The target is an RHS domain-containing protein from Vibrio, possibly a single domain of it: RDGVKDSYSIVFNSNRLTKTSIGSITYSYDANGNTIGRGTDVFVYDAFNRLTEATVNGETSIYHYNSAHQRVRKSAGGVDVLYVYGLDGELLAEVDAGTGQTQREYVWLDGQLMAYLVDGTVYHVHYDHLGTPQALTDETGATVWKA

Our starting design is a minibinder of 94 residues: LLKTKAELLKEVAEKMRKAVEENEKPGPDEAFHALFFFGMNSAGLLKNHPIDIVNGKPVIGYEVIAHDLGLTPEEIEEAKKEFEEVLKILRERQ

Modelled complex:
């Protein structure tokens, strides 16, 4: 009978789960089990159950997909980003749709991420002798992440 | 002894936190996104683009991640808390 608490609570409208509460946040679901509501946030899906719209904190984002179900565009407010993929499905770039400028690049070699490029800064991925990722360094060689 | 995707996601956040605590560079946006992308790739969790743009700034697209990985609301909210703590640490180093 207790209301929402710092644990999980469930509200049934029928024999099917349609809402839950986690802490003070209420979640709601469509018939396919997709989250369509989170507090005041709203989410919309297409016939393939792919997220096409998200309204979060009053801002609506629109997502577009290609025939391979990859997310190729996000539009939100005055920002419009294209995502470019390689033949093996790896993300290669994020491009401003309005200017054509590349915002971020991802460099791959044999399926392994080698570098991440943003705003003229290069981050390098380092691997051990077994091919396991061990560290991420910046242009100066300073470690910004290690496993 | 296989780990769930939710457990792997939380491990990404933990590794990012440790890296940030051991490193005094670069600014929060660039470091955070590089660490996040590298961590997700290392954990085998990359599917669709996991970074959204909100108010002209890149942020983690938690709703995209939850959908792509099949995470429950509880699982993604727990992971979000971990990632937001990392971002807080990065901001405090400025």

Every structure here is computed, and every effect on binding is a prediction drawn from the modelled interface, with nothing measured.

In round one, if we make the binder swap D52G, binding is predicted to be far poorer. Asp52, on the binder's first strand, lies against target Lys74 and forms a salt bridge with it. With glycine, the binder cannot be placed reliably, so we have no new contacts to read. Losing the whole side chain plausibly removes support from Lys74 and loosens the strand. The start remains our working design.

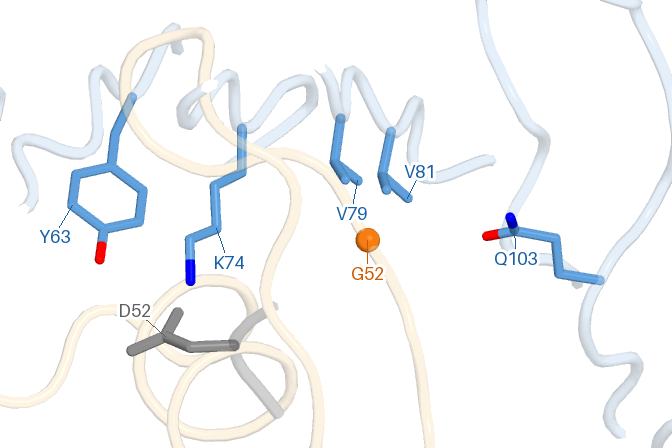
D52G laid onto the earlier pose near target Tyr63, Lys74 and Val79, with the old side chain gray, the new residue orange and the target's residues blue. In every panel, a dashed line is a polar contact in that particular model; a bond that most other predictions lack is treated as absent in the text.

In round two, E63F, compared with the working design, produces looser predicted binding. Glu63, on the binder's third helix, pairs with target Arg38 and rests on target Phe43. Phenylalanine cannot supply that charge, which may matter in this particular design, though the variant's pose is too uncertain to tell. We keep the glutamate.

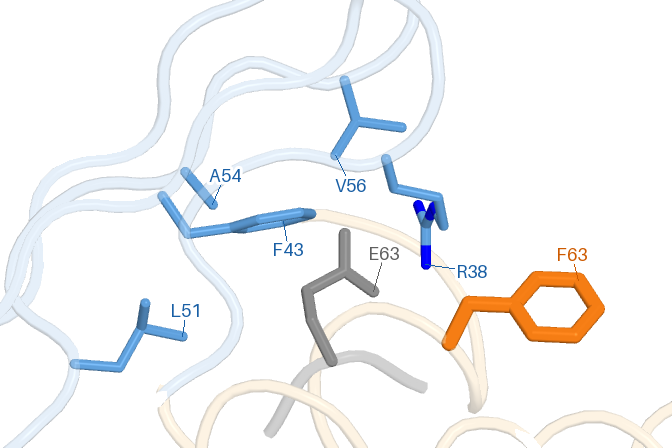
E63F laid onto the earlier pose, beside target Arg38, Phe43 and Val56.

Round three checks G61D in silico, and it looks like a large upgrade. Gly61, in a binder loop, has no lasting contact with the target. Aspartate there leans on target Tyr63, hydrogen-bonds to it and forms a salt bridge with target Lys74. These polar links appear to outweigh a lost contact between binder Pro73 and target Tyr29. We carry G61D forward.

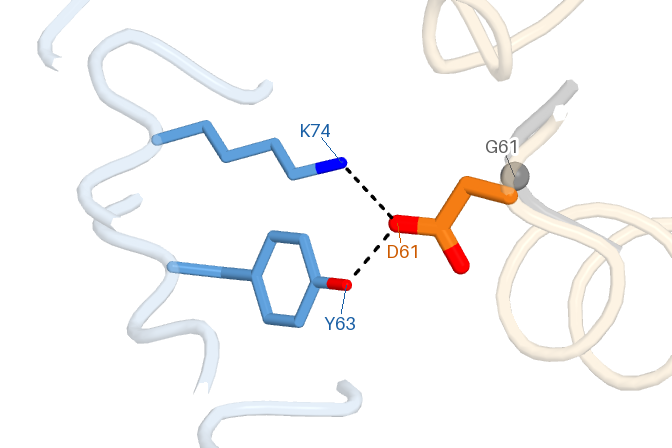
G61D with target Tyr63 and Lys74.

The computed verdict on round four's F37M is reduced binding. Phe37, on the binder's second helix, nestles among target Leu91, Tyr106, Trp108 and Leu113, whereas methionine reaches only Tyr106. With its present neighbours, the helix seems to need the ring's broad coverage of this hydrophobic patch. The working design stays as it is.

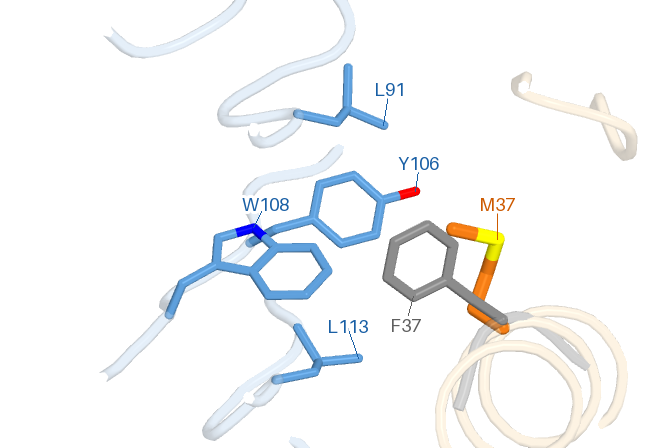
F37M among target Leu91, Tyr106, Trp108 and Leu113.

What F38A/G39F/H49P does to predicted binding in round five is strengthen it greatly. On the binder's second helix, Phe38 touches target Val125, Pro133 and Trp145. Alanine keeps the first two, while the new Phe39 meets Pro133 and Trp145 from a position where glycine made no steady contact. In effect, the ring moves along by one residue. In a binder loop, Pro49 keeps histidine's backbone hydrogen bond to target Arg71 and its contacts with target Tyr83 and Leu91, but lets go of target Tyr85.

Hydrogen bonds also appear from binder Glu30 to target Tyr116, and from binder Asn41 and Ser42 to the backbones of target Gly111 and Gly131, respectively. Perhaps the helix now seats better, but we cannot credit any single swap. All three go forward.

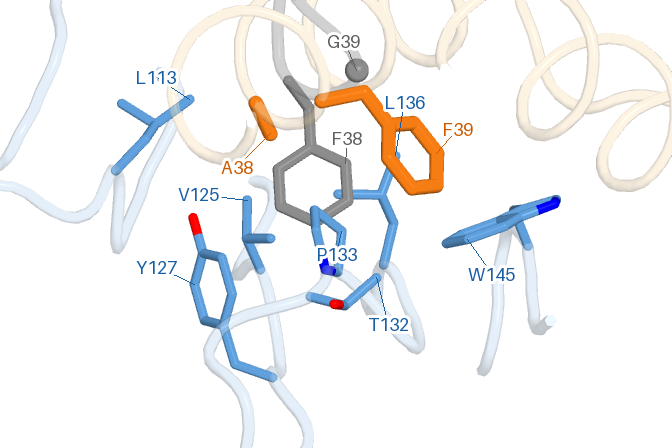
F38A and G39F near target Val125, Pro133 and Trp145.

If we make E22N/D52F in round six, binding is expected to be comparable. Position 22, on the binder's first helix, has no steady partner before or after. Binder Phe52 gives up the salt bridge to target Lys74 but still lies against it, and binder Asp68 gains a salt bridge to target Arg71. Packing may therefore be enough at 52, particularly with binder Asp61 there to pair with the lysine. Neither swap is kept.

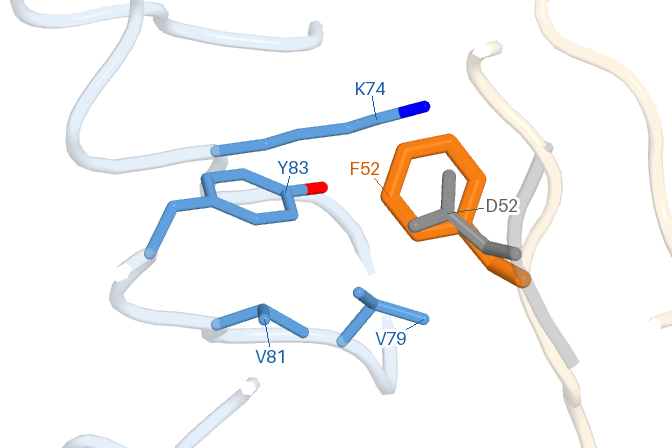
D52F beside target Lys74, Val79 and Tyr83.

In round seven, L35A/S42Q/D52L gives looser modelled binding than the working design. On the binder's second helix, shortening Leu35 preserves contact with target Trp145 but loses target Leu136. Binder Gln42 touches target Thr132 and Pro133 in place of serine's hydrogen bond to the Gly131 backbone. Binder Leu52 meets target Lys74 without a salt bridge. Any of these losses could contribute, and we leave the set behind.

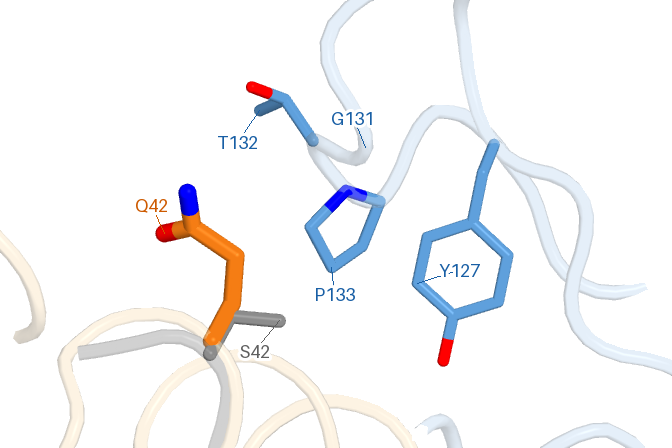
S42Q near target Gly131, Thr132 and Pro133.

Checked computationally, round eight's I53D/E63Q/H67Y looks like a wash. On the binder's strand, Ile53 only grazes target Arg104, while aspartate forms a salt bridge with it. On the third helix, Gln63 loses the bridge to target Arg38 but stays on target Phe43. Binder Tyr67 keeps histidine's hydrogen bond to the backbone of target Asn49, shifting its packing from target Tyr45 to Asn49, Arg50 and Leu51. Gains and losses may cancel, and the working design stands.

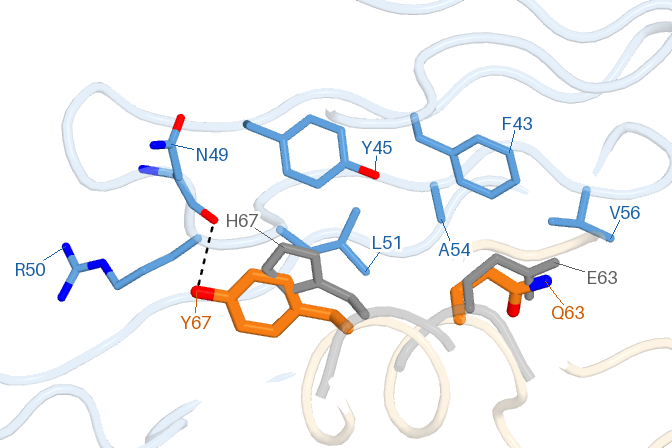
H67Y and E63Q with target Phe43, Tyr45, Asn49, Arg50 and Leu51.

For A34Y/L35E/A38W in round nine, the predicted verdict is sharply reduced binding. All three sit on the binder's second helix. Tyr34 extends beyond alanine's partner, target Tyr116, to Leu113, Val125 and Leu136. Glu35 hydrogen-bonds to target Trp145 but leaves Leu136, and Trp38 trades target Val125 for Tyr127. Meanwhile, binder Phe39 comes off target Pro133, and binder Asn41 and Ser42 lose their bonds to the target backbone. The added bulk may prop the helix away, and a charge may suit this greasy surface poorly. We keep none of them.

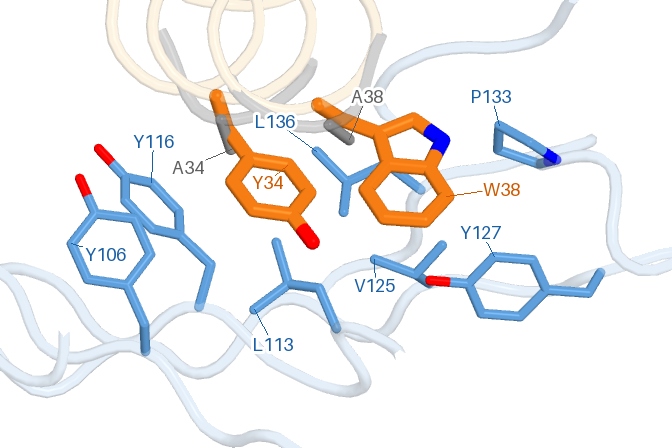
A38W and A34Y among target Tyr116, Val125, Tyr127, Pro133 and Leu136.

Round ten returns to F37M, and what it does to predicted binding is strengthen it. Binder Phe37 now touches target Leu91, Tyr106 and Trp108, and methionine again keeps only Tyr106. Binder Glu30 also loses its hydrogen bond to target Tyr116, so the contacts do not explain the gain. What separates this from round four is F38A/G39F/H49P, which suggests that the preferred side chain here depends on the residues around it. Met37 joins the working design.

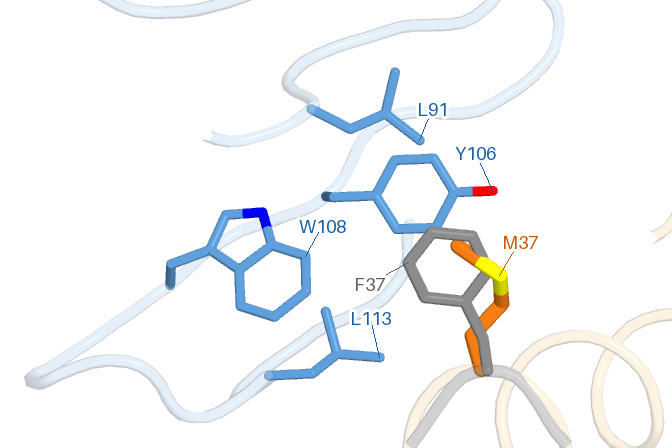
F37M beside target Leu91, Tyr106, Trp108 and Leu113.

If F39L/E63F is made in round eleven, we expect comparable binding. Binder Leu39 covers target Pro133 as phenylalanine did. Binder Phe63 lies against target Arg38 and Phe43, giving up glutamate's salt bridge and its contacts with target Ala54 and Val56. On the binder's fourth helix, Glu74 and Glu77 pick up target Ile22 and Tyr27, respectively. The charge at 63 seems more dispensable here than in round two, but we adopt neither swap.

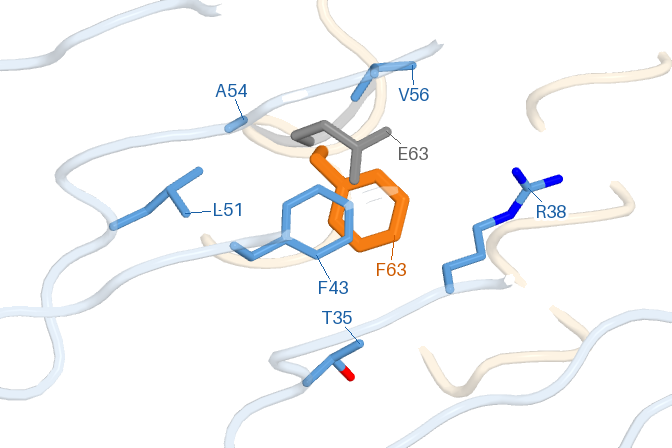
E63F near target Arg38, Phe43, Ala54 and Val56.

In round twelve, P26R/F32H/F39Y, set against the working design, produces far looser predicted binding. Neither Pro26, in a binder loop, nor Phe32, on the second helix, holds a steady target contact, while binder Phe39 sits on target Pro133. The variant has no trustworthy placement, so contacts cannot identify the cause. The first two swaps might disturb the binder's own fold, or tyrosine's hydroxyl might fit poorly on a nonpolar patch. The set is dropped.

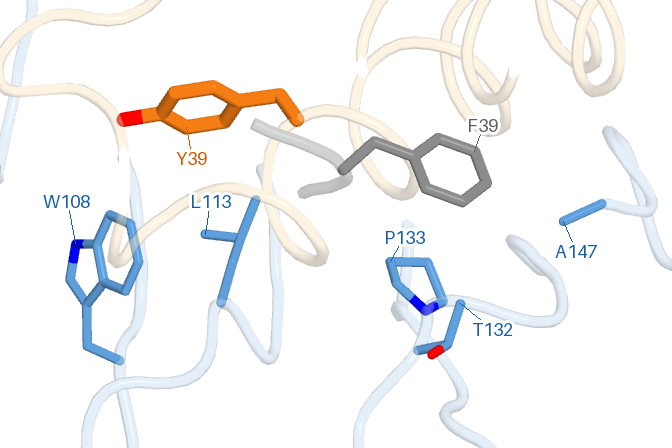
F39Y laid onto the earlier pose, near target Trp108, Leu113 and Pro133.

Round thirteen checks G27M/E63D in silico, and it looks like an upgrade. Gly27, in a binder loop, merely brushes target Val144, while methionine settles on target Trp145. Binder Asp63 keeps the salt bridge to target Arg38 and the contact with Phe43, though it no longer reaches Ala54 or Val56. Binder Glu30 gains a salt bridge to target Arg104 and regains its bond to Tyr116, while binder Leu35 and Ala38 lose some packing. Covering the tryptophan with a flexible nonpolar chain may help, but neither swap is tested alone. Both go forward.

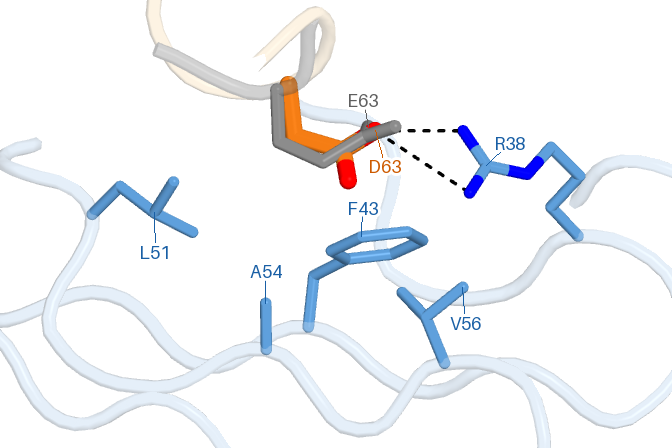
E63D with target Arg38, Phe43, Ala54 and Val56.

The modelled verdict on S42L/V54R/E74K in round fourteen is essentially unchanged binding. Binder Leu42 exchanges serine's hydrogen bond to target Gly131 for contact with Thr132. On the binder's strand, Arg54 stays against target Val79, as valine did, and adds a salt bridge to target Glu59. Binder position 74 only skims target Ile22 with either charge. The new bridge may be worth little, or may offset the lost bond. We keep the working design.

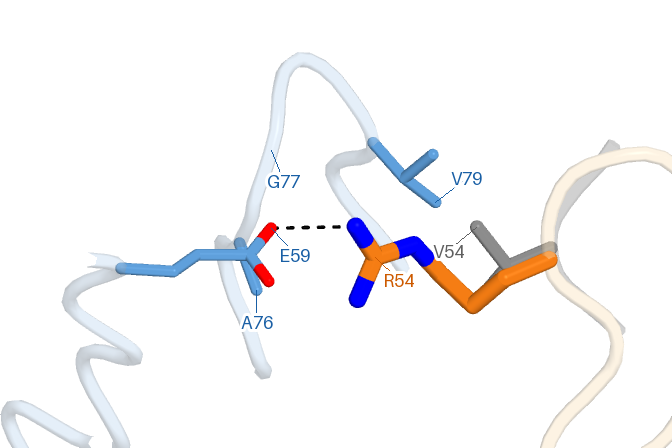
V54R beside target Glu59 and Val79.

What E30D/D52Y/D63Y does to computed binding in round fifteen is leave it about as it is. Binder Asp30 still touches target Val118 but loses glutamate's links to Arg104 and Tyr116. Both new tyrosines replace salt bridges with packing, binder Tyr52 on target Lys74 and Val79, and binder Tyr63 on target Phe43 and Val56. Binder Glu77 takes over the pairing with target Arg38, which may help compensate. These swaps are not kept.

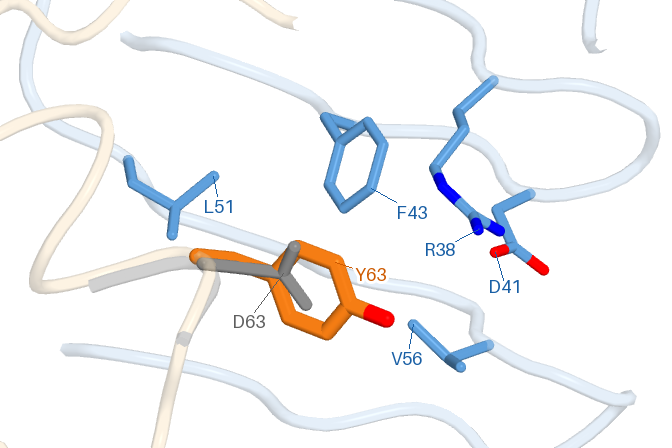
D63Y near target Arg38, Phe43 and Val56.

If D52F is made alone in round sixteen, predicted binding is comparable. Binder Phe52 loses aspartate's salt bridge but stays against target Lys74 and also reaches Val79. This supports the inference from round six that, with binder Asp61 present, packing can substitute for charge at 52. We retain the aspartate.

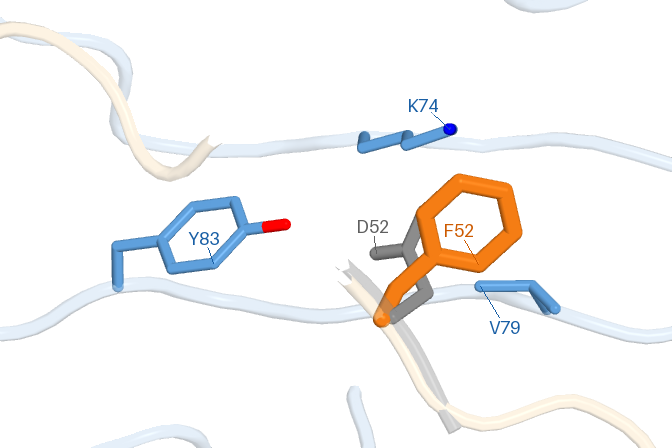
D52F with target Lys74, Val79 and Tyr83.

The best design overall is the one from round thirteen, which carries G27M/F37M/F38A/G39F/H49P/G61D/E63D and is predicted, with a confident interface, to bind far better than the start.

Here is its sequence: LLKTKAELLKEVAEKMRKAVEENEKPMPDEAFHALFMAFMNSAGLLKNPPIDIVNGKPVIDYDVIAHDLGLTPEEIEEAKKEFEEVLKILRERQ

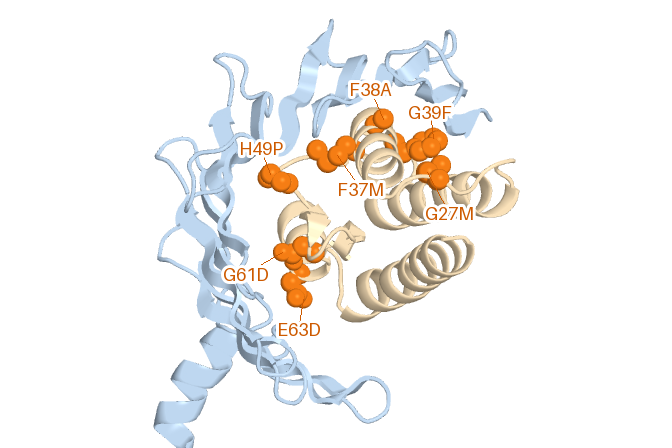
The whole final complex, with the target pale blue, the binder pale orange and the side chains that differ from the start as orange spheres.

So what does this target want from a binder? The predictions favor a closely seated second helix on the hydrophobic surface around target Tyr106, Tyr116, Val125, Pro133 and Trp145. On the binder, that means small residues at 34 and 38, nonpolar ones at 35 and 39, and methionine at loop position 27, although this evidence comes from combined swaps. At 37, methionine is preferred with Ala38, Phe39 and Pro49 in place, and phenylalanine without them. Binder Glu30, Asn41 and Ser42 border this patch with hydrogen bonds.

The clearest single preference is for binder Asp61, facing target Tyr63 and Lys74. With it present, binder position 52 accepts an acid or an aromatic ring. An acid at binder position 63, facing target Arg38, is the safer choice, though some combinations do as well without it. The predictions argue against glycine at 52, against bulk at 34 and 38 together with a charge at 35, and against the more polar combination at 26, 32 and 39. They also caution that extra contacts need not improve a design, so each swap has to be judged in the sequence that will carry it.